The target was a tyrosine specific protein phosphatases domain-containing protein from Sphingomonas: MFEVRIENAPAALRLMEEGWPTCIISLVGDDLRFDLPQFGPKHFIARFHDVEATLPGYVPPSGDMLRAALKHAANLNDGDRLLVHCHAGKSRSPAMVIGILISAGLSASEAMSRVKALRPFVIPNRLMISILDDLLGQGGELVRVVEDHYKSLPAEAALPNRGGWNL

The starting binder was a nanobody (VHH), numbered sequentially along its chain: EVQLVESGGGLVQPGGSLRLSCAASGRTSGVYLVGWFRQAPGKGRELVASIELGGGSTYYPDSVEGRFTISRDNAKRMVYLQMNSLRAEDTAVYYCAAIDLLVPSDDYDYWGQGTQVTVSS

A model of the two together, with the target as the first chain:
């Protein structure tokens, strides 16, 4: 299985500059200015906002965008290093990696478990999940797996102290 | 809620230095990433530094690399931006912003009101 990282935008930019990824997917809106280094054919950029419905002034994820991202990550091998990021690394990029892992042969449950192991807290964008469920022929199973994840999200007090700011 | 308050802005000559501070208060236990952004007149907000509070990993774009240093004091819930070798193009309002692990959003969840930095001879 190829290696995968899900990162916030600053951490992803650091990894890109260090040359770690062999395949890059950037999922960013246009509401903050970022200089995204272009790393040639290995770098796919999709521009949409982290919204779960059509809203005035916002670009939602679309089937065409997500299909193109799945195609970009097609045929990854054991030597490959996939980097997927968004702004915070919590919503768009976890949803995209779930889809990529299913496309690579994992079940919806296995893909969700794998993404949870990569990040301590994820809230996969539910519109992306719905679109990916349809594109990947999951018959609602991916939607159900992600809904179960949302029901299981820990309370603040149960999370490890990752930030260093107690009180 | 988390409140962020920036301080330390001002007028400085080219080549000078300033140190910005970001003080956090409120329910901060979920905050894991803090970034400094700047916004010059007529431009969008630009990330100039970020720090992961737990491990201290940092990022800088090329425009400030080697001149700006972000640091943290977790016990005081403070983040600092040391700006050296300042140039006229660094003139902007500087904002502190934070990502909260516990907020269900994929964006910076909290923003300060901003502090003005003016580099002028």
């Amino acid at each position: 299985m190829f290696e995968v990282r899900i990162e916030n935008a600053p951490a992803a930019l650091r990894l890109m500059e260090e040359g770690w990824p062999t395949c890059i997917i950037s999922l960013v809106g246009d509401d903050l200015r970022f200089d995204l280094p272009q790393f040639g054919p290995k770098h796919f950029i999709a521009r949409f906002h982290d919204v779960e419905a059509t809203l005035p002034g916002y670009v939602p994820p679309s089937g065409d965008m997500l299909r193109a991202a799945l195609k970009h990550a097609a045929n990854l091998n054991d030597g490959d290093r996939l980097l997927v990021h968004c702004h915070a690394g919590k919503s768009r990029s976890p949803a995209m990696v779930i889809g990529i892992l299913i496309s690579a042969g994992l079940s919806a449950s296995e893909a969700m478990s794998r993404v949870k192991a990569l990040r301590p807290f994820v809230i996969p964008n539910r519109l992306m999940i719905s679109i990916l469920d349809d594109l990947l022929g999951q018959g609602g199973e991916l939607v159900r797996v992600v809904e179960d994840h949302y029901k299981s999200l820990p309370a603040e007090a149960a999370l490890p102290n990752r930030g260093g700011w107690n009180l | 809620e988390v409140q962020l308050v920036e301080s330390g802005g001002g007028l400085v000559q080219p080549g000078g230095s300033l140190r910005l501070s970001c003080a956090a208060s409120g329910r901060t236990s979920g905050v894991y990433l803090v970034g400094w952004f700047r916004q010059a007149p007529g431009k969008g907000r630009e990330l100039v530094a970020s720090i992961e509070l737990g491990g201290g990993s940092t990022y800088y774009p090329d425009s400030v690399e080697g001149r700006f240093t972000i640091s943290r004091d977790n016990a005081k819930r403070m983040v600092y931006l040391q700006m050296n070798s300042l140039r006229a193009e660094d003139t902007a309002v500087y904002y502190c912003a934070a990502i909260d692990l516990l907020v269900p959003s994929d964006d910076y969840d909290y923003w300060g009101q901003g502090t003005q930095v003016t580099v002028s001879s």

All structures here were computed, and all binding outcomes were predicted from them rather than measured.

## Design 1: position 52

The predicted effect of changing the binder's glutamate 52 to serine was detrimental to affinity. This removed a negative charge from CDR2, but neither version could be placed reliably on the target, so no contacts explained the loss.

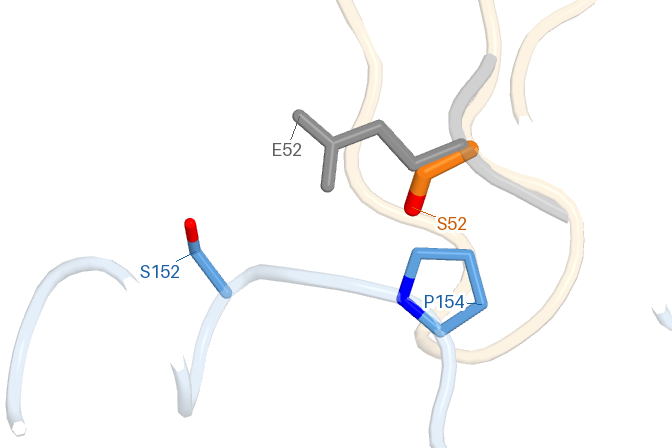
Glutamate 52 to serine, overlaid with the old side chain in gray, the new one in orange, and target Ser152 and Pro154 in blue. Only one of the repeated predictions is pictured each time, with dashes for its possible hydrogen bonds; only those that persist from model to model count as bonds in the text.

## Design 2: positions 34, 54 and 106

Changing valine 34 to leucine, glycine 54 to serine and aspartate 106 to tyrosine left predicted affinity below the baseline, still the starting sequence. Each CDR gained bulk, but without a dependable pose the cause stayed unclear.

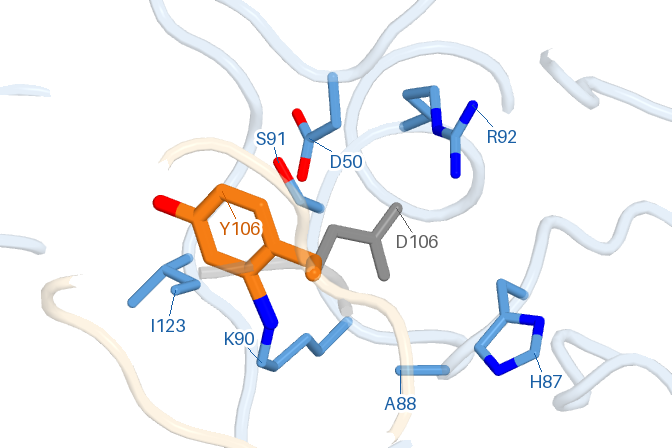
Aspartate 106 to tyrosine, with target His87, Lys90 and Arg92.

## Design 3: positions 52, 99 and 107

Introduced together, glutamate 52 to aspartate, isoleucine 99 to arginine and aspartate 107 to glutamate were a setback for predicted binding. Two acids changed length and CDR3 gained a positive charge, again with no trustworthy contacts to interpret.

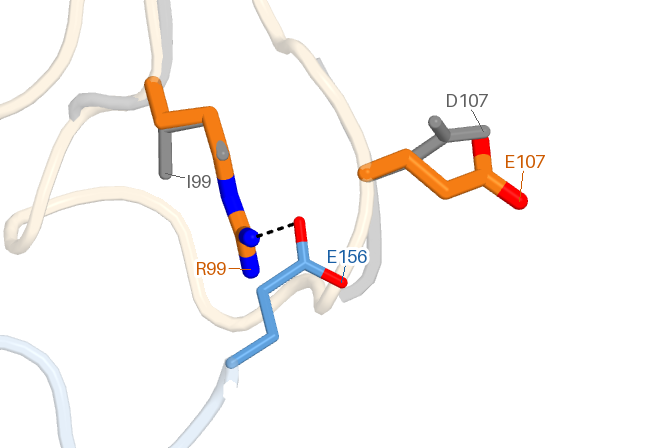
Isoleucine 99 to arginine and aspartate 107 to glutamate, with target Glu156.

## Design 4: positions 32, 55 and 99

Under the changes tyrosine 32 to phenylalanine, glycine 55 to glutamate and isoleucine 99 to aspartate, predicted affinity went up sharply. A credible pose emerged. Phe32 in CDR1 rested against target Ala88, while Glu55 in CDR2 formed a salt bridge with target Arg119 and touched Pro120. In CDR3, Asp99 hydrogen-bonded to target His87.

The new acids plausibly suited this basic and polar patch, although no single change could take the credit. All three entered the baseline.

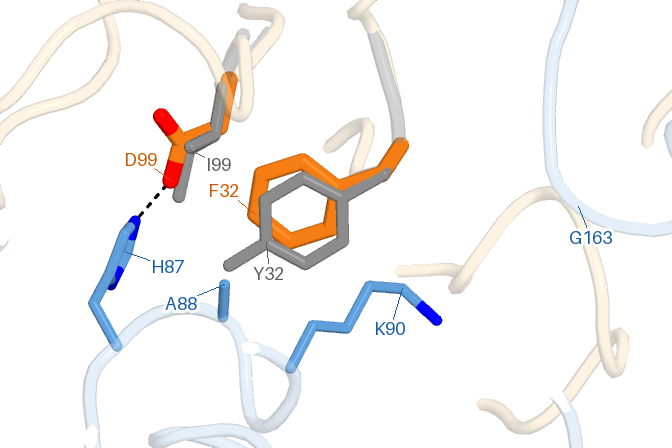
Tyrosine 32 to phenylalanine and isoleucine 99 to aspartate, with target His87, Ala88 and Lys90.

## Design 5: positions 29, 52 and 99

With serine 29 to aspartate, glutamate 52 to aspartate and aspartate 99 to glutamate installed, the nanobody was predicted to be a far superior binder. Ser29 had touched target Asn166, whereas Asp29 met Pro160 and Asn161 and made a backbone-to-backbone hydrogen bond with Gly163. The shorter Asp52 kept the salt bridges to target Lys90 and Arg119. Glu99 stayed against target His87 but lost the hydrogen bond.

Elsewhere, binder Phe32 traded target Ala88 for Phe121 and Gly163, while binder Asn74 and Asp107 lost hydrogen bonds. A better-seated CDR1 may have outweighed the losses. This became the baseline.

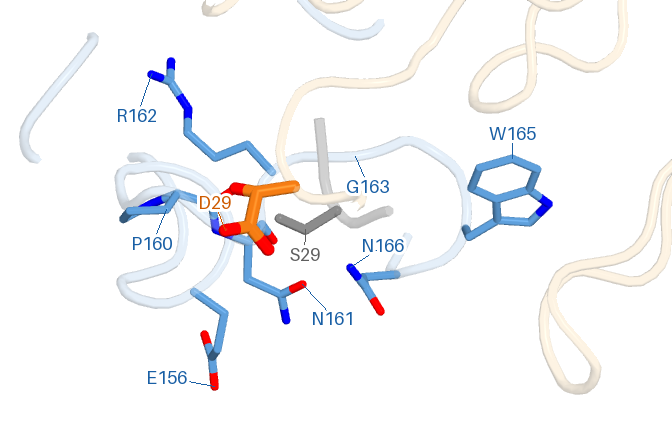
Serine 29 to aspartate, with target Pro160, Asn161, Gly163 and Asn166.

## Design 6: position 107

The expected effect of aspartate 107 to tyrosine on affinity was strongly detrimental. Asp107 in CDR3 had formed a salt bridge with target Arg33, which a neutral ring could not reproduce. That loss probably explained why the pose became uncertain.

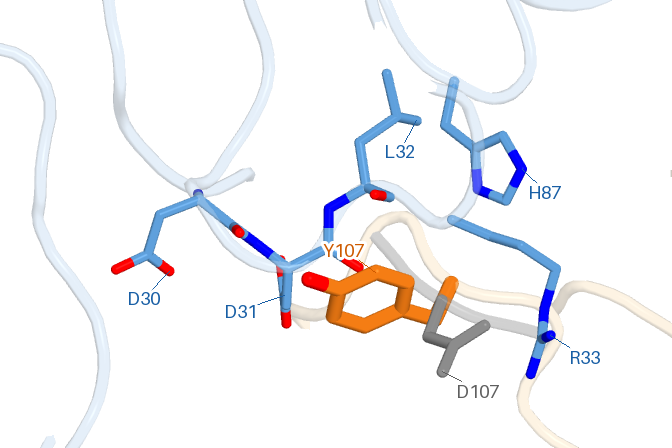
Aspartate 107 to tyrosine, overlaid near target Asp31 and Arg33.

## Design 7: positions 33, 34 and 107

Changing leucine 33 to alanine, valine 34 to isoleucine and aspartate 107 to leucine left predicted affinity far below the baseline, with no reliable pose. In CDR1, Leu33 had contacted target Asn8 and His87, and Val34 had touched target Trp165. Losing the acid opposite target Arg33 echoed design 6, though disturbed CDR1 packing could also have contributed.

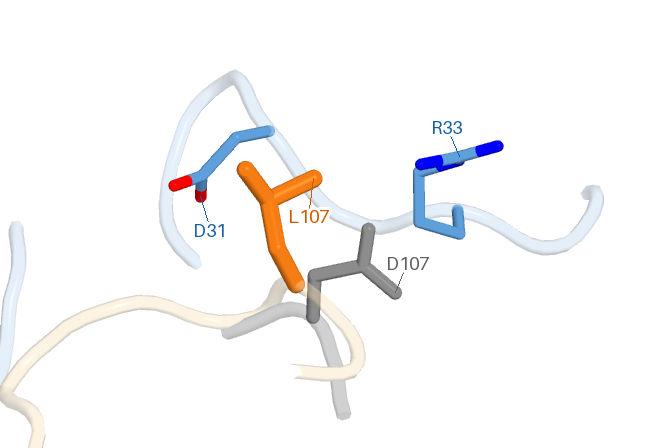
Aspartate 107 to leucine, with target Asp31 and Arg33.

## Design 8: positions 29, 101 and 104

Introduced into the baseline, aspartate 29 to serine, leucine 101 to tyrosine and proline 104 to glutamate were a major setback for predicted binding. In CDR3, Leu101 had lain against target Ala88 and Lys90, and Pro104 against target Val51 and Tyr58. Added bulk and charge may have fitted poorly there, but the unresolved pose and the reversal at position 29 left the cause open.

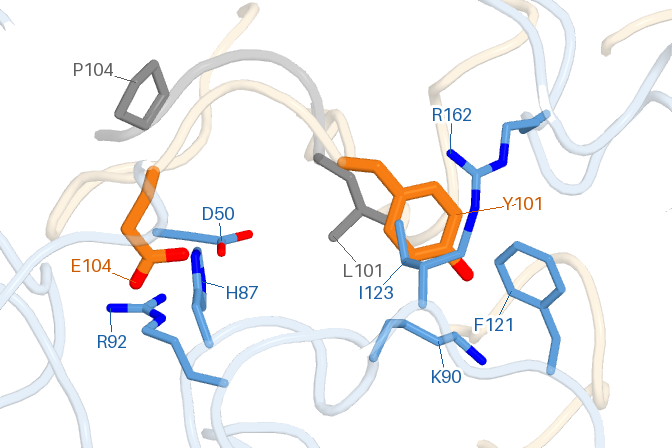
Proline 104 to glutamate and leucine 101 to tyrosine, overlaid near target Asp50, Lys90 and Phe121.

## Design 9: positions 29, 32 and 53

Under aspartate 29 to tryptophan, phenylalanine 32 to leucine and leucine 53 to histidine, computed affinity fell steeply. All three old side chains had touched one target loop: Asp29 at Pro160 and Asn161, Phe32 at Gly163 and Gly164, and Leu53 at Gly164 and Trp165. Reshaping them together may have spoiled that fit, and no convincing pose remained.

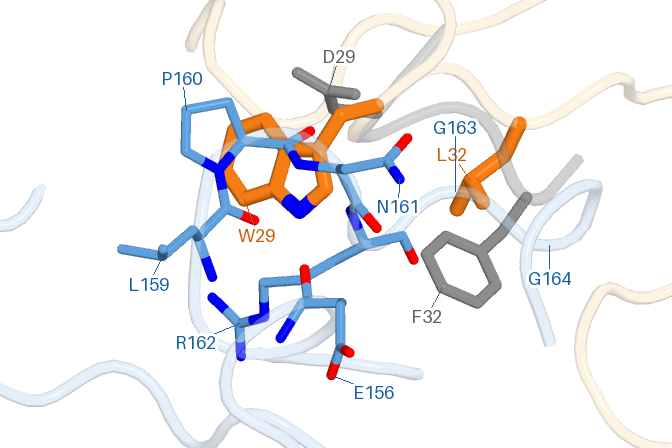
Aspartate 29 to tryptophan and phenylalanine 32 to leucine, overlaid near target Pro160, Gly163 and Gly164.

## Design 10: position 99

With glutamate 99 to aspartate installed, the nanobody was predicted to be a superior binder. Both acids sat against target His87, but the shorter one recovered the hydrogen bond, apparently by holding its carboxylate at a better distance. This became the baseline, and implied that design 5 owed its gain to position 29, position 52 or both.

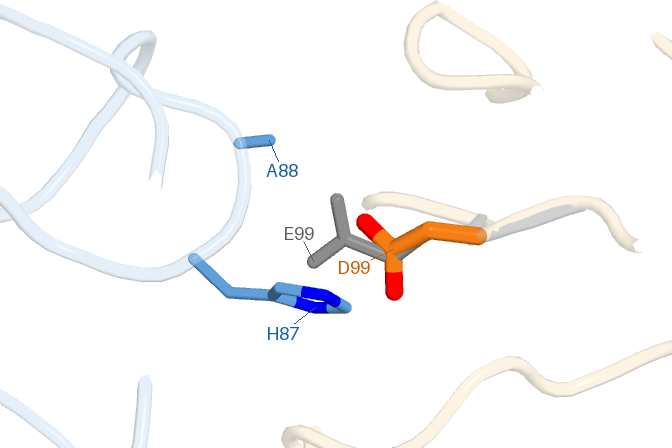
Glutamate 99 to aspartate, with target His87 and Ala88.

## Design 11: position 108

The modelled effect of tyrosine 108 to leucine on affinity was severely detrimental. Tyr108 in CDR3 had nestled against target Phe34 and His87. Leucine was hydrophobic too, but presumably lacked the broad, flat face those rings favored, and the binder's placement became doubtful.

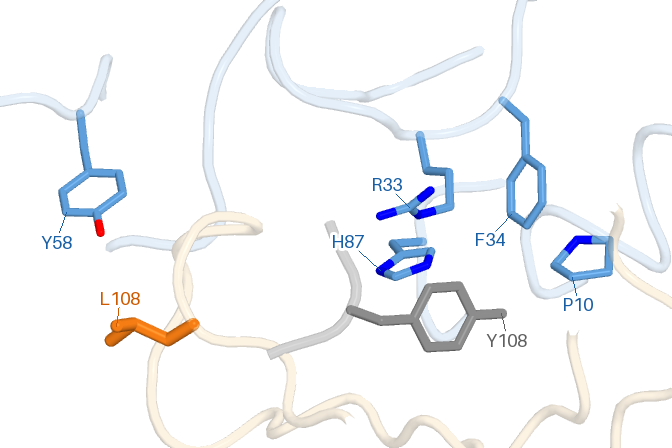
Tyrosine 108 to leucine, overlaid near target Phe34 and His87.

## Design 12: position 101

Changing leucine 101 to proline greatly diminished predicted affinity relative to the baseline. Leu101 had leaned on target Lys90. Proline, with its short reach and constrained backbone, may have both removed that contact and bent CDR3, though there was no dependable pose to confirm it.

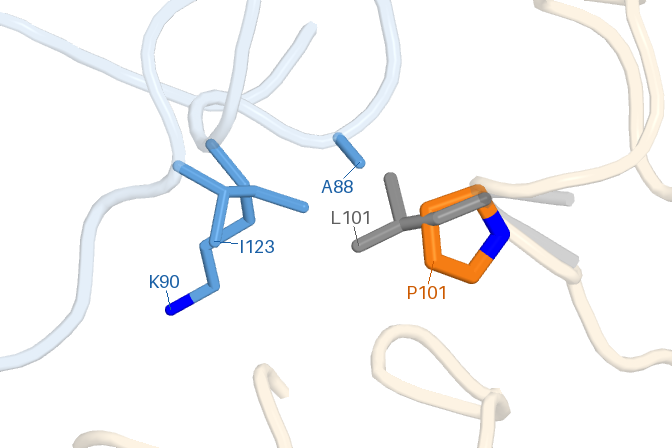
Leucine 101 to proline, overlaid near target Ala88 and Lys90.

## Design 13: position 32

Introduced alone, phenylalanine 32 to aspartate was a neutral change for predicted binding. The ring had touched target Lys90, Phe121, Gly163 and Gly164. Aspartate kept only Lys90, but added a salt bridge to it. Meanwhile, binder Glu55 lost its own bridge to that lysine, and binder Asn74 and Asp107 gained hydrogen bonds to target Trp165 and Asp31, respectively. Gains and losses seemed to cancel, and the baseline kept Phe32.

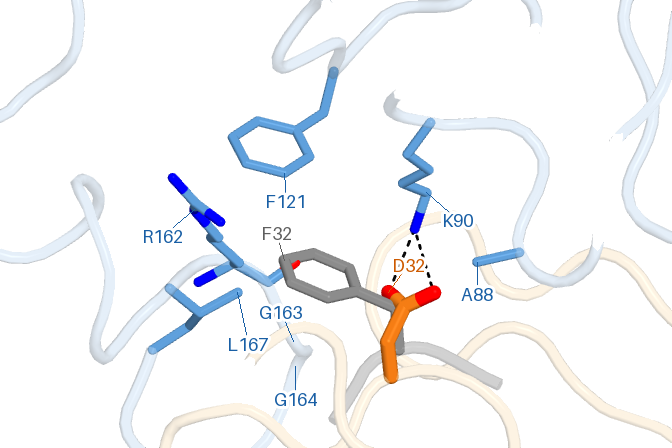
Phenylalanine 32 to aspartate, with target Lys90, Phe121 and Gly163.

## Design 14: positions 32, 50 and 99

Under phenylalanine 32 to leucine, serine 50 to threonine and aspartate 99 to serine, expected affinity dropped heavily, and the pose was unresolved. Removing the carboxylate that bonded to target His87 was a plausible cause. So were losing the ring against target Phe121 and crowding target Pro10, which Ser50 in CDR2 had touched.

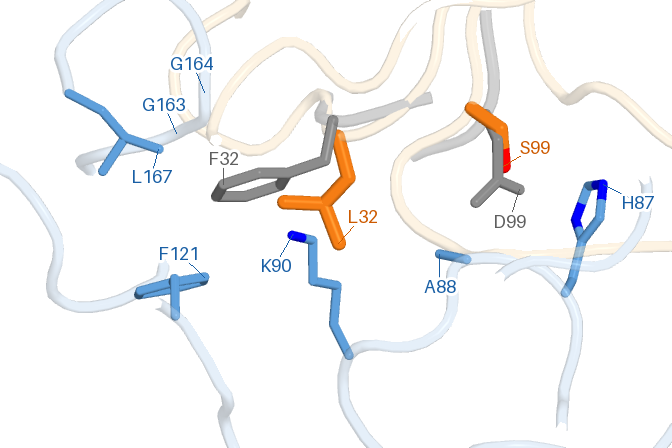
Phenylalanine 32 to leucine and aspartate 99 to serine, overlaid near target His87 and Phe121.

## Design 15: positions 29, 32 and 99

With aspartate 29 to serine, phenylalanine 32 to tyrosine and aspartate 99 to leucine installed, the nanobody was predicted to be a far inferior binder. Leucine's side chain could not hydrogen-bond to target His87, and the CDR1 changes may have unsettled the fit around target Gly163. No reliable pose was available to check either idea.

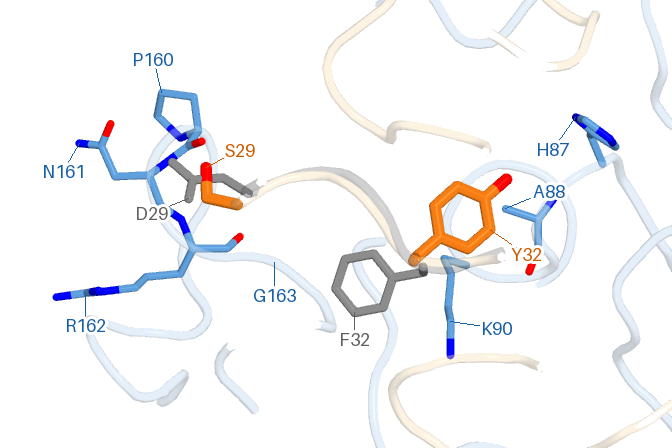
Phenylalanine 32 to tyrosine and aspartate 29 to serine, overlaid near target Lys90, Pro160 and Gly163.

## Design 16: position 32

For phenylalanine 32 to tyrosine alone, essentially no effect on affinity was expected. The ring still met target Lys90, Phe121 and Gly163, and exchanged Gly164 for Arg162, hydrogen-bonding to its backbone. This apparently even trade pointed to position 29, position 99 or both as the trouble in design 15. Phe32 stayed in the baseline.

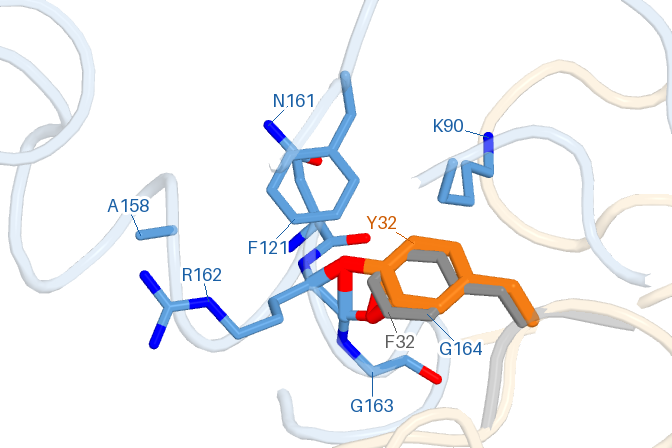
Phenylalanine 32 to tyrosine, with target Lys90, Phe121 and Arg162.

## Design 17: position 104

Changing proline 104 to arginine left computed affinity far short of the baseline. Where proline had fitted against target Val51 and Tyr58, arginine lay on target Ile123, close to the positive charge of Arg126. Hydrogen bonds from binder Asp29 to target Gly163 and binder Tyr60 to target Arg14 also disappeared. Lost proline packing and rigidity, which could also account for design 8, were probably compounded by repulsion.

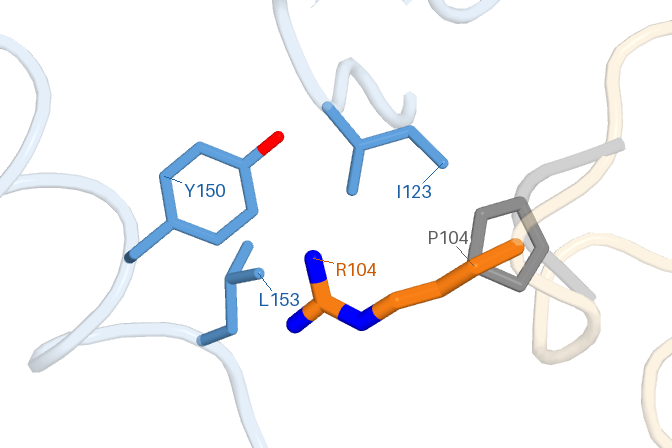
Proline 104 to arginine, with target Ile123, Tyr150 and Leu153.

## Design 18: positions 29, 99 and 101

Introduced together, aspartate 29 to serine, aspartate 99 to glutamine and leucine 101 to glutamate were a large setback for predicted binding. The pose shifted. Ser29 made its backbone bond with target Trp165 instead of Gly163, and Gln99 left target His87 for Ala88. Glu101 gained salt bridges to target Arg119 and Arg162, but the binder's framework Phe37 came away from target Arg33 and Phe34. The new charge pairs apparently could not repay the contacts lost.

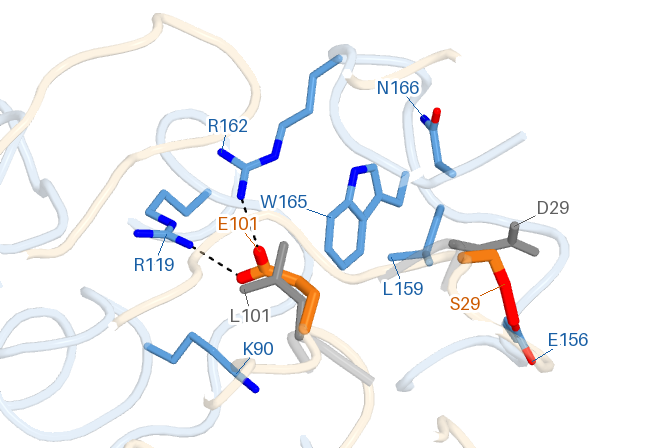
Leucine 101 to glutamate and aspartate 29 to serine, with target Arg119, Arg162 and Trp165.

## What the predictions favored

The best overall was design 10, predicted to bind far better than the start: EVQLVESGGGLVQPGGSLRLSCAASGRTDGVFLVGWFRQAPGKGRELVASIDLGEGSTYYPDSVEGRFTISRDNAKRMVYLQMNSLRAEDTAVYYCAADDLLVPSDDYDYWGQGTQVTVSS

It carried serine 29 to aspartate, tyrosine 32 to phenylalanine, glutamate 52 to aspartate, glycine 55 to glutamate and isoleucine 99 to aspartate.

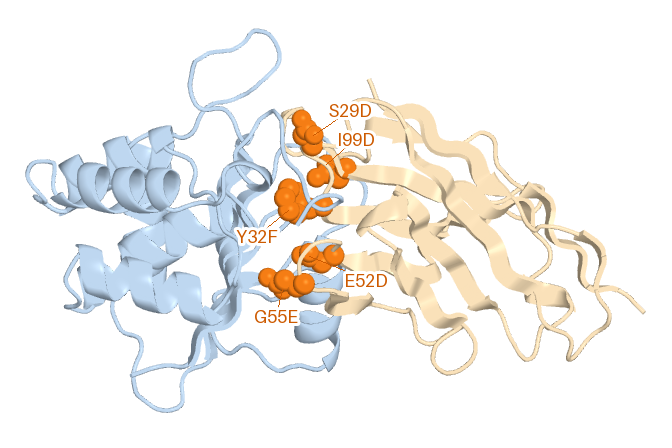
The final complex, with the target pale blue, the binder pale orange and the side chains that differ from the start as orange spheres.

The predictions favored well-placed acids on the binder: Asp52 and Glu55 facing target Lys90 and Arg119, Asp106 facing target Arg92, and Asp107 facing target Arg33. Length mattered as well as charge, since aspartate beat glutamate at position 99, opposite target His87.

Around those acids, they favored an aromatic Tyr108, a compact Pro104 and an aliphatic Leu101 in CDR3. Binder Val34, Leu53 and nearby framework residues surrounded target Trp165, and framework Asp62 and Glu65 paired with target Arg14, though none was tested alone. Position 32 was more forgiving, accepting phenylalanine, tyrosine or aspartate.

The changes to avoid, by these predictions, were removing the acid at 107, removing the ring at 108, and putting proline at 101 or arginine at 104. Once the interface had formed, every design that replaced Asp29 or left position 99 without an acid also fared poorly, although always alongside other changes.